Antibody substitutions against a Lysinibacillus DUF3221 protein

The starting design is an antibody Fv, a pair of heavy-chain and light-chain variable domains, modelled against a DUF3221 domain-containing protein from Lysinibacillus. Every structure and effect described here rests on computational prediction, not measurement.

Target sequence: MKQYFILSFFITVILFAGCTDPNQRNITEPVLNWNGYNYIVTNEPITQDQIEEKIGEITKETTVLPTKHEEGYRLKTGVNIYIIKGEEISSDIDSIMAIEIEGEFKVVRRIVGIN

Starting design: VH: EVQLVESGGGLVQPGGSLRLSCAASGFTFGLRDMNWVRQAPGKGLEWVGEILPKFLGYTTHYAESVKGRFTISRDDSKNSLYLQMNSLKTEDTAVYYCARAVLNLVGSYPHLVGFSPWGQGTTVTVSS VL: DIVMTQTPLSLSVTPGQPASISCKSSQSLLNSYGKQLLNWVLQKPGQSPQRLIYEASNRHSGVPDRFSGSGSGTDFTLKISRVEAEDVGVYYCMQSLDLPTFGQGTKLEIK

Residues are numbered sequentially along each chain, not by an antibody scheme. In the heavy chain's first binding loop, CDR-H1, Thr28 and Arg32 meet target Glu87. Heavy-chain Phe55, in CDR-H2, rests on target Glu44 and Pro45, while CDR-H3 reaches target Ile93, Arg109, Ile111 and Val112. The heavy chain also touches Tyr4, Ser8 and Phe16 near the target's N-terminus. Light-chain Arg51 forms a salt bridge with target Asp92, and light-chain Tyr54 lies against target Ile93. Each trial is compared with the baseline, the best design up to that point.

With light-chain L99M, does the binder become less sticky toward the target? No, it is predicted to be about equally sticky. Leu99, in CDR-L3, only grazes target Tyr4, and the more flexible methionine finds no lasting partner, so little seems to depend on this side chain. The starting design remains the baseline.

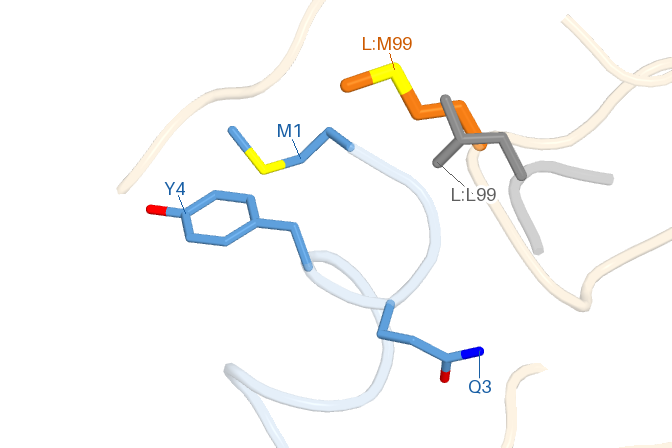
Light-chain L99M, with the old side chain in gray, the new one in orange, and target Met1, Gln3 and Tyr4 in blue. Each close-up shows one of several predicted models, with close polar atoms joined by dashes; a bond that most other predictions lack is treated as absent in the text.

If we swap in heavy-chain G26N, does the binder hold on any differently? Not really; the modelled hold is much as before. Gly26, in CDR-H1, brushes target Gly86 and Glu87. With asparagine the pose shifts and only the faint touch on Gly86 remains, the new amide making no hydrogen bond to the target. The substitution is not kept.

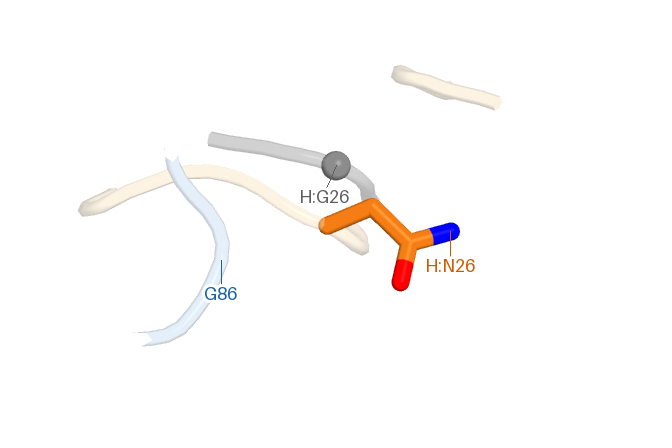
Heavy-chain G26N beside target Gly86.

Would heavy-chain S108F make the binder hold more firmly? No, it is expected to hold about as firmly as before. Ser108, in CDR-H3, lies against target Phe16, whereas phenylalanine meets target Ile27 and Ile40 in a shifted pose. Heavy-chain Leu105 also gains a backbone hydrogen bond with target Val112. These contacts look favorable and do not explain the lack of benefit. Serine stays.

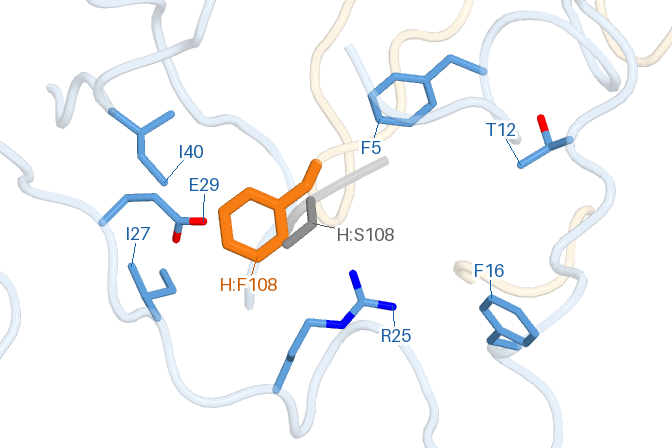
Heavy-chain S108F among target residues including Phe16, Ile27 and Ile40.

Does heavy-chain F55Q/light-chain D98L make the binder less sticky? Yes, it is predicted to be far less sticky. In the baseline, heavy-chain Phe55 covers target Glu44 and Pro45, while light-chain Asp98, in CDR-L3, skims target Met1, Lys2 and Phe5. The variant cannot be placed reliably on the target, so its contacts are unknown. Losing the ring is a plausible cause, but this trial cannot separate the two substitutions. Neither is kept.

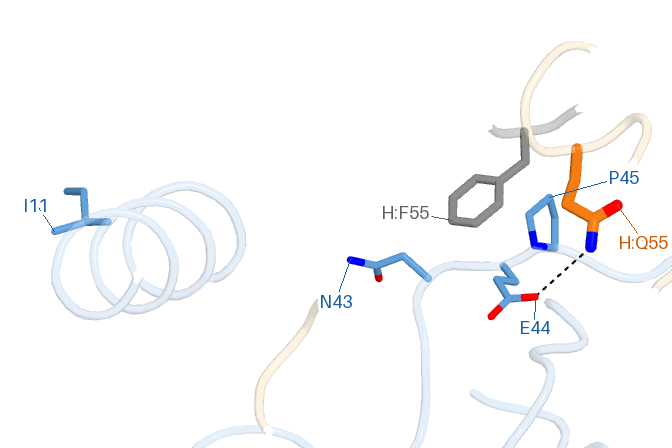
Heavy-chain F55Q with target Ile11, Asn43, Glu44 and Pro45.

If we swap in heavy-chain F55I alone, does the hold change? Yes, the computed hold is far weaker. Again there is no trustworthy pose to inspect. Isoleucine is hydrophobic too, but branched rather than flat, which suggests that the target loop at Glu44 and Pro45 favors the shape and reach of an aromatic ring. Such rings often stack well on proline. Phe55 stays.

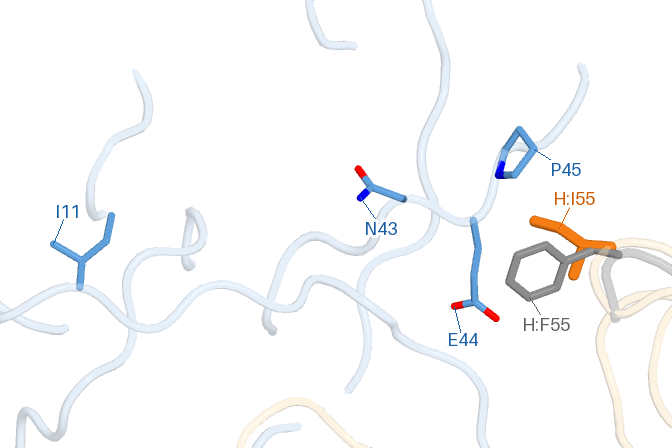
Heavy-chain F55I with target Ile11, Asn43, Glu44 and Pro45.

Would the binder hold more firmly with heavy-chain L52K? Yes, it is predicted to hold more firmly. Leu52, in CDR-H2, hardly reaches target Tyr4, and lysine has no consistent target contact. The pose shifts, however: heavy-chain Asn104 gains a hydrogen bond to the backbone of target Val112, while heavy-chain Leu105 leaves target Ile111. The benefit may be indirect, since the lysine's own contacts cannot explain it. This variant becomes the baseline.

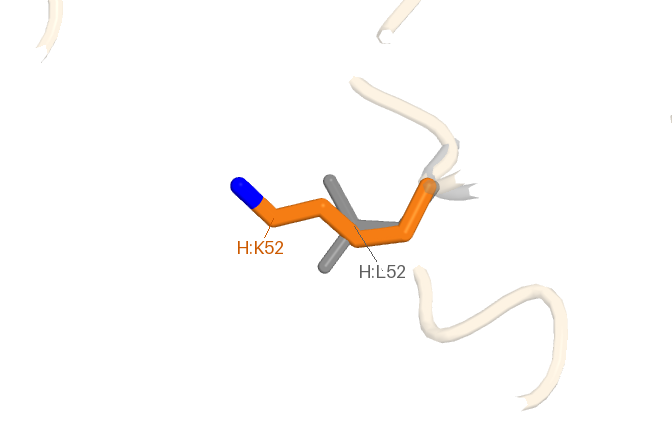
Heavy-chain L52K, with the old binder laid onto the new pose and no target residue close enough to draw.

With heavy-chain P53R, does the binder become less sticky? No, it is predicted to become far stickier. Pro53, in CDR-H2, has no regular partner on the target, but arginine lies along target Glu44 and forms a salt bridge with it, apparently outweighing the nearby positive charge of target Arg109. The pose also shifts, with heavy-chain Thr28 gaining a hydrogen bond to the backbone of target Lys85 and heavy-chain Leu31 settling against target Ile46 and Ile84. Both the charge pairing and release from proline's rigid backbone may contribute. P53R joins the baseline.

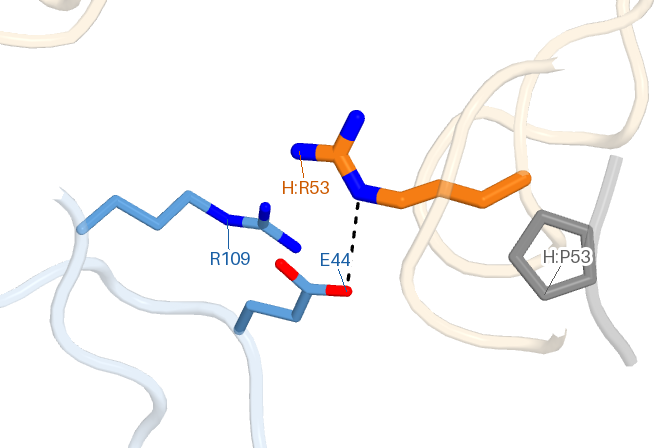
Heavy-chain P53R with target Glu44 and Arg109.

If we swap in heavy-chain L105F/light-chain N58R, does the binder hold on any differently? Yes, it is modelled to hold on better. In CDR-H3, Leu105 touches target Ile40 and Arg109; phenylalanine rests on target Thr42 and Arg109, and its backbone hydrogen-bonds with that of Arg110 in a target strand. In CDR-L2, Asn58 has no lasting contact, whereas arginine reaches target Val112. A hydrogen bond from light-chain Ser61 to target Asp92 is lost. Closer packing may explain the gain, but neither substitution can take the credit alone. Both enter the baseline.

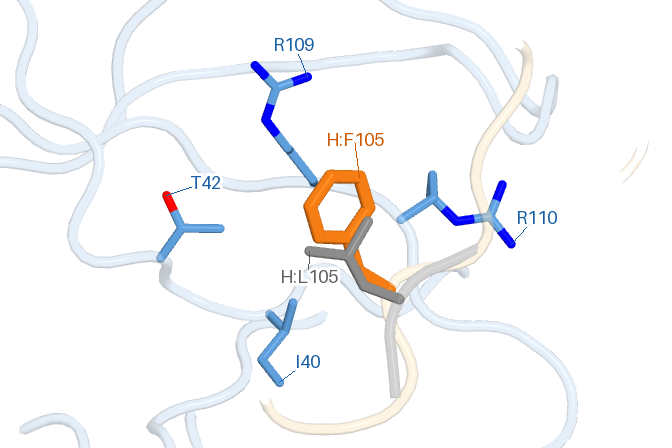
Heavy-chain L105F with target Ile40, Thr42, Arg109 and Arg110.

Would light-chain Y33N give a firmer hold? No, the expected hold is about the same. Tyr33, in CDR-L1, only brushes target Asn23, and the smaller asparagine makes no persistent contact. This ring seems dispensable, probably because it covers so little of the target. The baseline is unchanged.

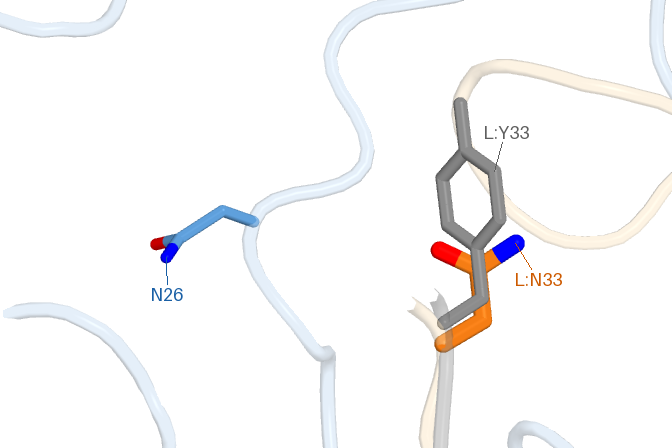
Light-chain Y33N near target Asn26.

Does heavy-chain R32Y leave the binder less sticky? No, its predicted stickiness is about equal. Arg32 forms a salt bridge with target Glu87, hydrogen-bonds to the backbone of target Asp94 and leans on target Ile96, but sits near the like charge of target Arg109. Tyrosine hydrogen-bonds to Glu87 and lies against both Glu87 and Ile96, while light-chain Ser61 regains its bond to target Asp92. These contacts and reduced repulsion may offset the lost salt bridge. Arg32 stays.

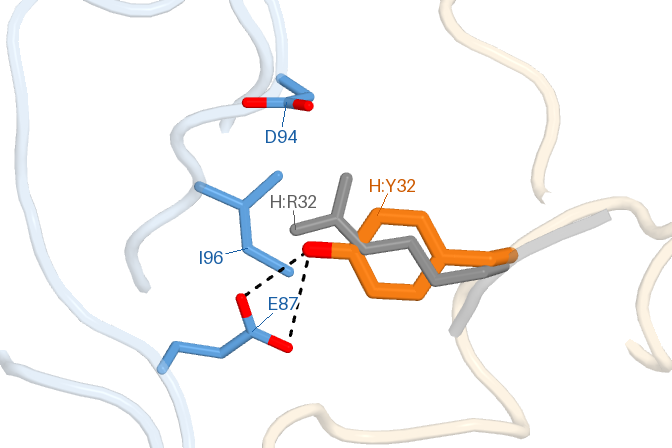
Heavy-chain R32Y with target Glu87, Asp94 and Ile96.

If we swap in heavy-chain G107Y, is the hold any different? Not really; it is computed to be much as before. Gly107, in CDR-H3, skims target Ile27, Glu29, Ile40 and Ile111. Tyrosine presses against target Arg25 and Ile27 and hydrogen-bonds to the Arg25 backbone. Perhaps these contacts merely repay the loss of glycine's flexibility. The baseline keeps glycine.

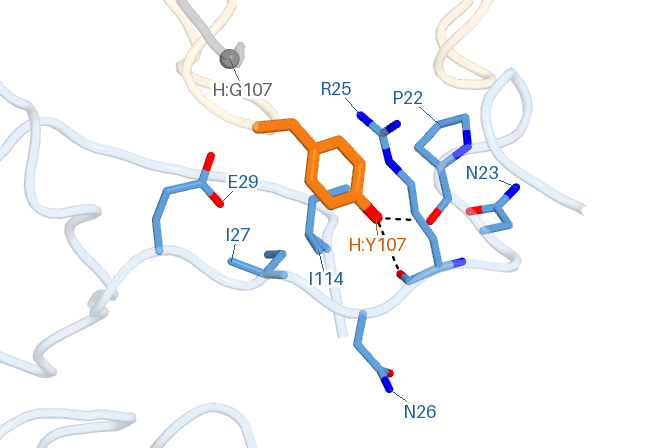
Heavy-chain G107Y among target residues including Arg25, Ile27 and Glu29.

Would the binder hold more firmly with light-chain Y54W? No, it is predicted to hold about as firmly. This framework tyrosine lies against target Ile93, and tryptophan keeps that contact while extending to target Val112. Either ring appears to suit these hydrophobic loop residues, with no evident reward for the larger one. Tyr54 stays.

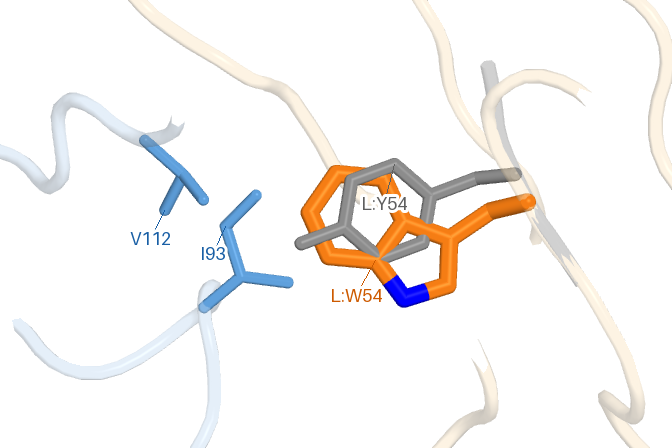
Light-chain Y54W with target Ile93 and Val112.

With light-chain R58P, does the binder become less sticky? No, it is modelled as about equally sticky. Proline gives up the arginine's contact with target Val112 and establishes none of its own. This hints that heavy-chain L105F matters more in the earlier pair, although it is never tested alone. Arg58 remains in the baseline.

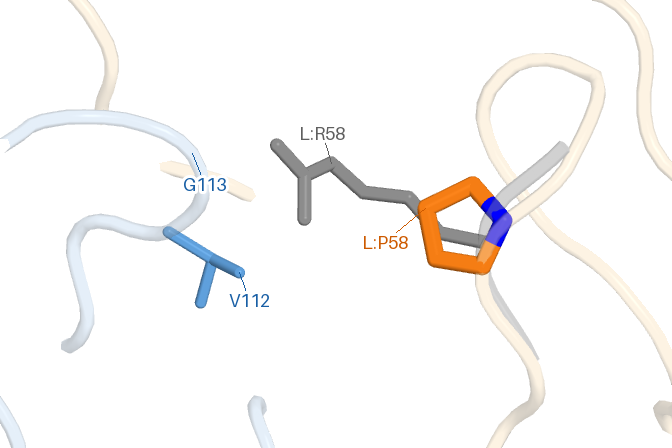
Light-chain R58P with target Val112 and Gly113.

If we swap in heavy-chain G107H, does the binder hold on differently? Not really; the predicted hold is about the same. Histidine replaces glycine's glancing contacts with a hydrogen bond to target Glu29. Such a bond must compete with water, which may explain why it adds no more than tyrosine's contacts do here. The substitution is not kept.

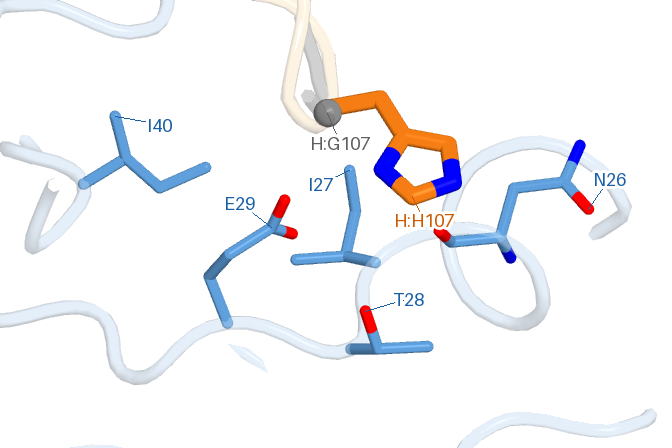
Heavy-chain G107H among target residues including Ile27, Glu29 and Ile40.

Would heavy-chain T28Q make the hold firmer? No, it is expected to be about as firm as before. Glutamine preserves Thr28's hydrogen bond to the backbone of target Lys85, its own backbone bond to target Glu87 and the packing against that glutamate. It trades the side-chain bond to Glu87 for one to target Gln50 and adds contact with target Ile84. The exchange appears even, and Thr28 stays.

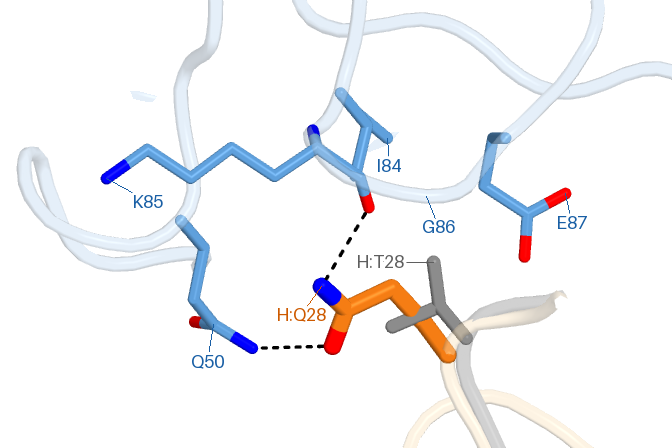
Heavy-chain T28Q with target Gln50 and Ile84 through Glu87.

Does light-chain S61Y make the binder less sticky? No, the prediction is about equally sticky. Ser61, in CDR-L2, lightly touches target Ser91 and Asp92, whereas tyrosine rests against Asp92. A ring laid on a charged loop residue probably offers little hydrophobic benefit. The baseline stands.

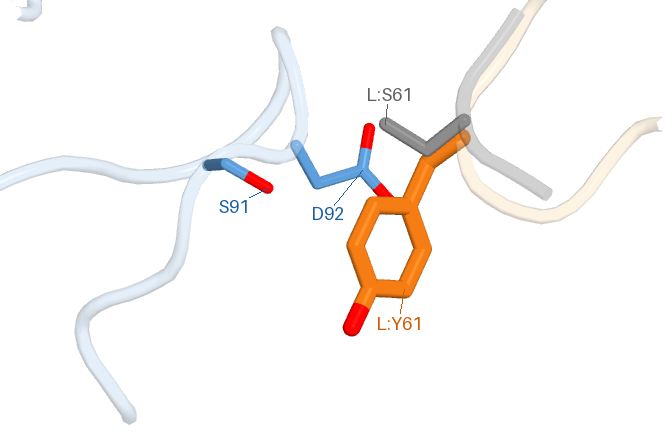
Light-chain S61Y with target Ser91 and Asp92.

The best design in this series carries heavy-chain L52K/P53R/L105F and light-chain N58R. It is predicted to bind far better than the starting design, and its interface is modelled with confidence.

Final design: VH: EVQLVESGGGLVQPGGSLRLSCAASGFTFGLRDMNWVRQAPGKGLEWVGEIKRKFLGYTTHYAESVKGRFTISRDDSKNSLYLQMNSLKTEDTAVYYCARAVLNFVGSYPHLVGFSPWGQGTTVTVSS VL: DIVMTQTPLSLSVTPGQPASISCKSSQSLLNSYGKQLLNWVLQKPGQSPQRLIYEASRRHSGVPDRFSGSGSGTDFTLKISRVEAEDVGVYYCMQSLDLPTFGQGTKLEIK

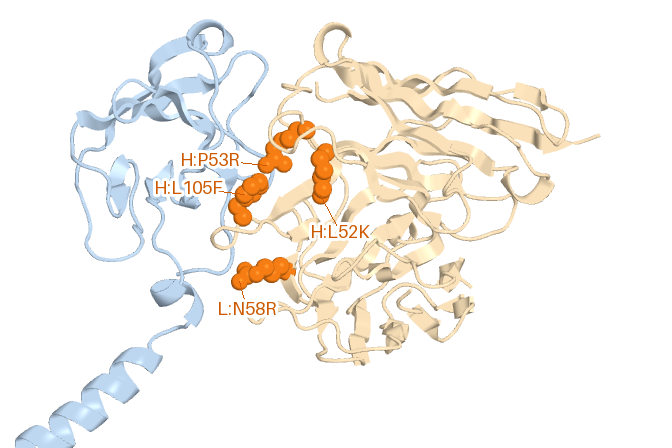
The whole final complex, with the target in pale blue, the binder in pale orange and side chains that differ from the start as orange spheres.

The predictions favor a binder that meets this target's acidic loops with positive charges and covers the neighboring hydrophobic surfaces. The clearest preferences lie in heavy-chain CDR-H2: arginine at 53 to pair with target Glu44, and phenylalanine at 55 over target Asn43 to Pro45. Lysine is favored over leucine at heavy-chain 52, apparently indirectly. Heavy-chain Phe105, beside target Arg109 and Arg110, is favored together with light-chain Arg58, though proline serves about as well at the latter position.

Around target Glu87, hydrogen-bonding side chains fit with some latitude: threonine or glutamine at heavy-chain 28, and arginine or tyrosine at heavy-chain 32. Target Ile93 accepts tyrosine or tryptophan at light-chain 54. The modelled interface also uses positions these trials leave untested. Heavy-chain Arg100 pairs with target Asp94, and light-chain Arg51 with target Asp92 and Asp94, while heavy-chain Leu31 covers target Ile84, Ile96 and Val107, and heavy-chain Asn104 bonds to the backbone of target Val112.

Above all, the predictions argue against giving up the ring at heavy-chain 55, even for hydrophobic isoleucine. They also offer no reason to add bulk at heavy-chain 107 or 108 or light-chain 61, where new contacts leave the expected hold about the same.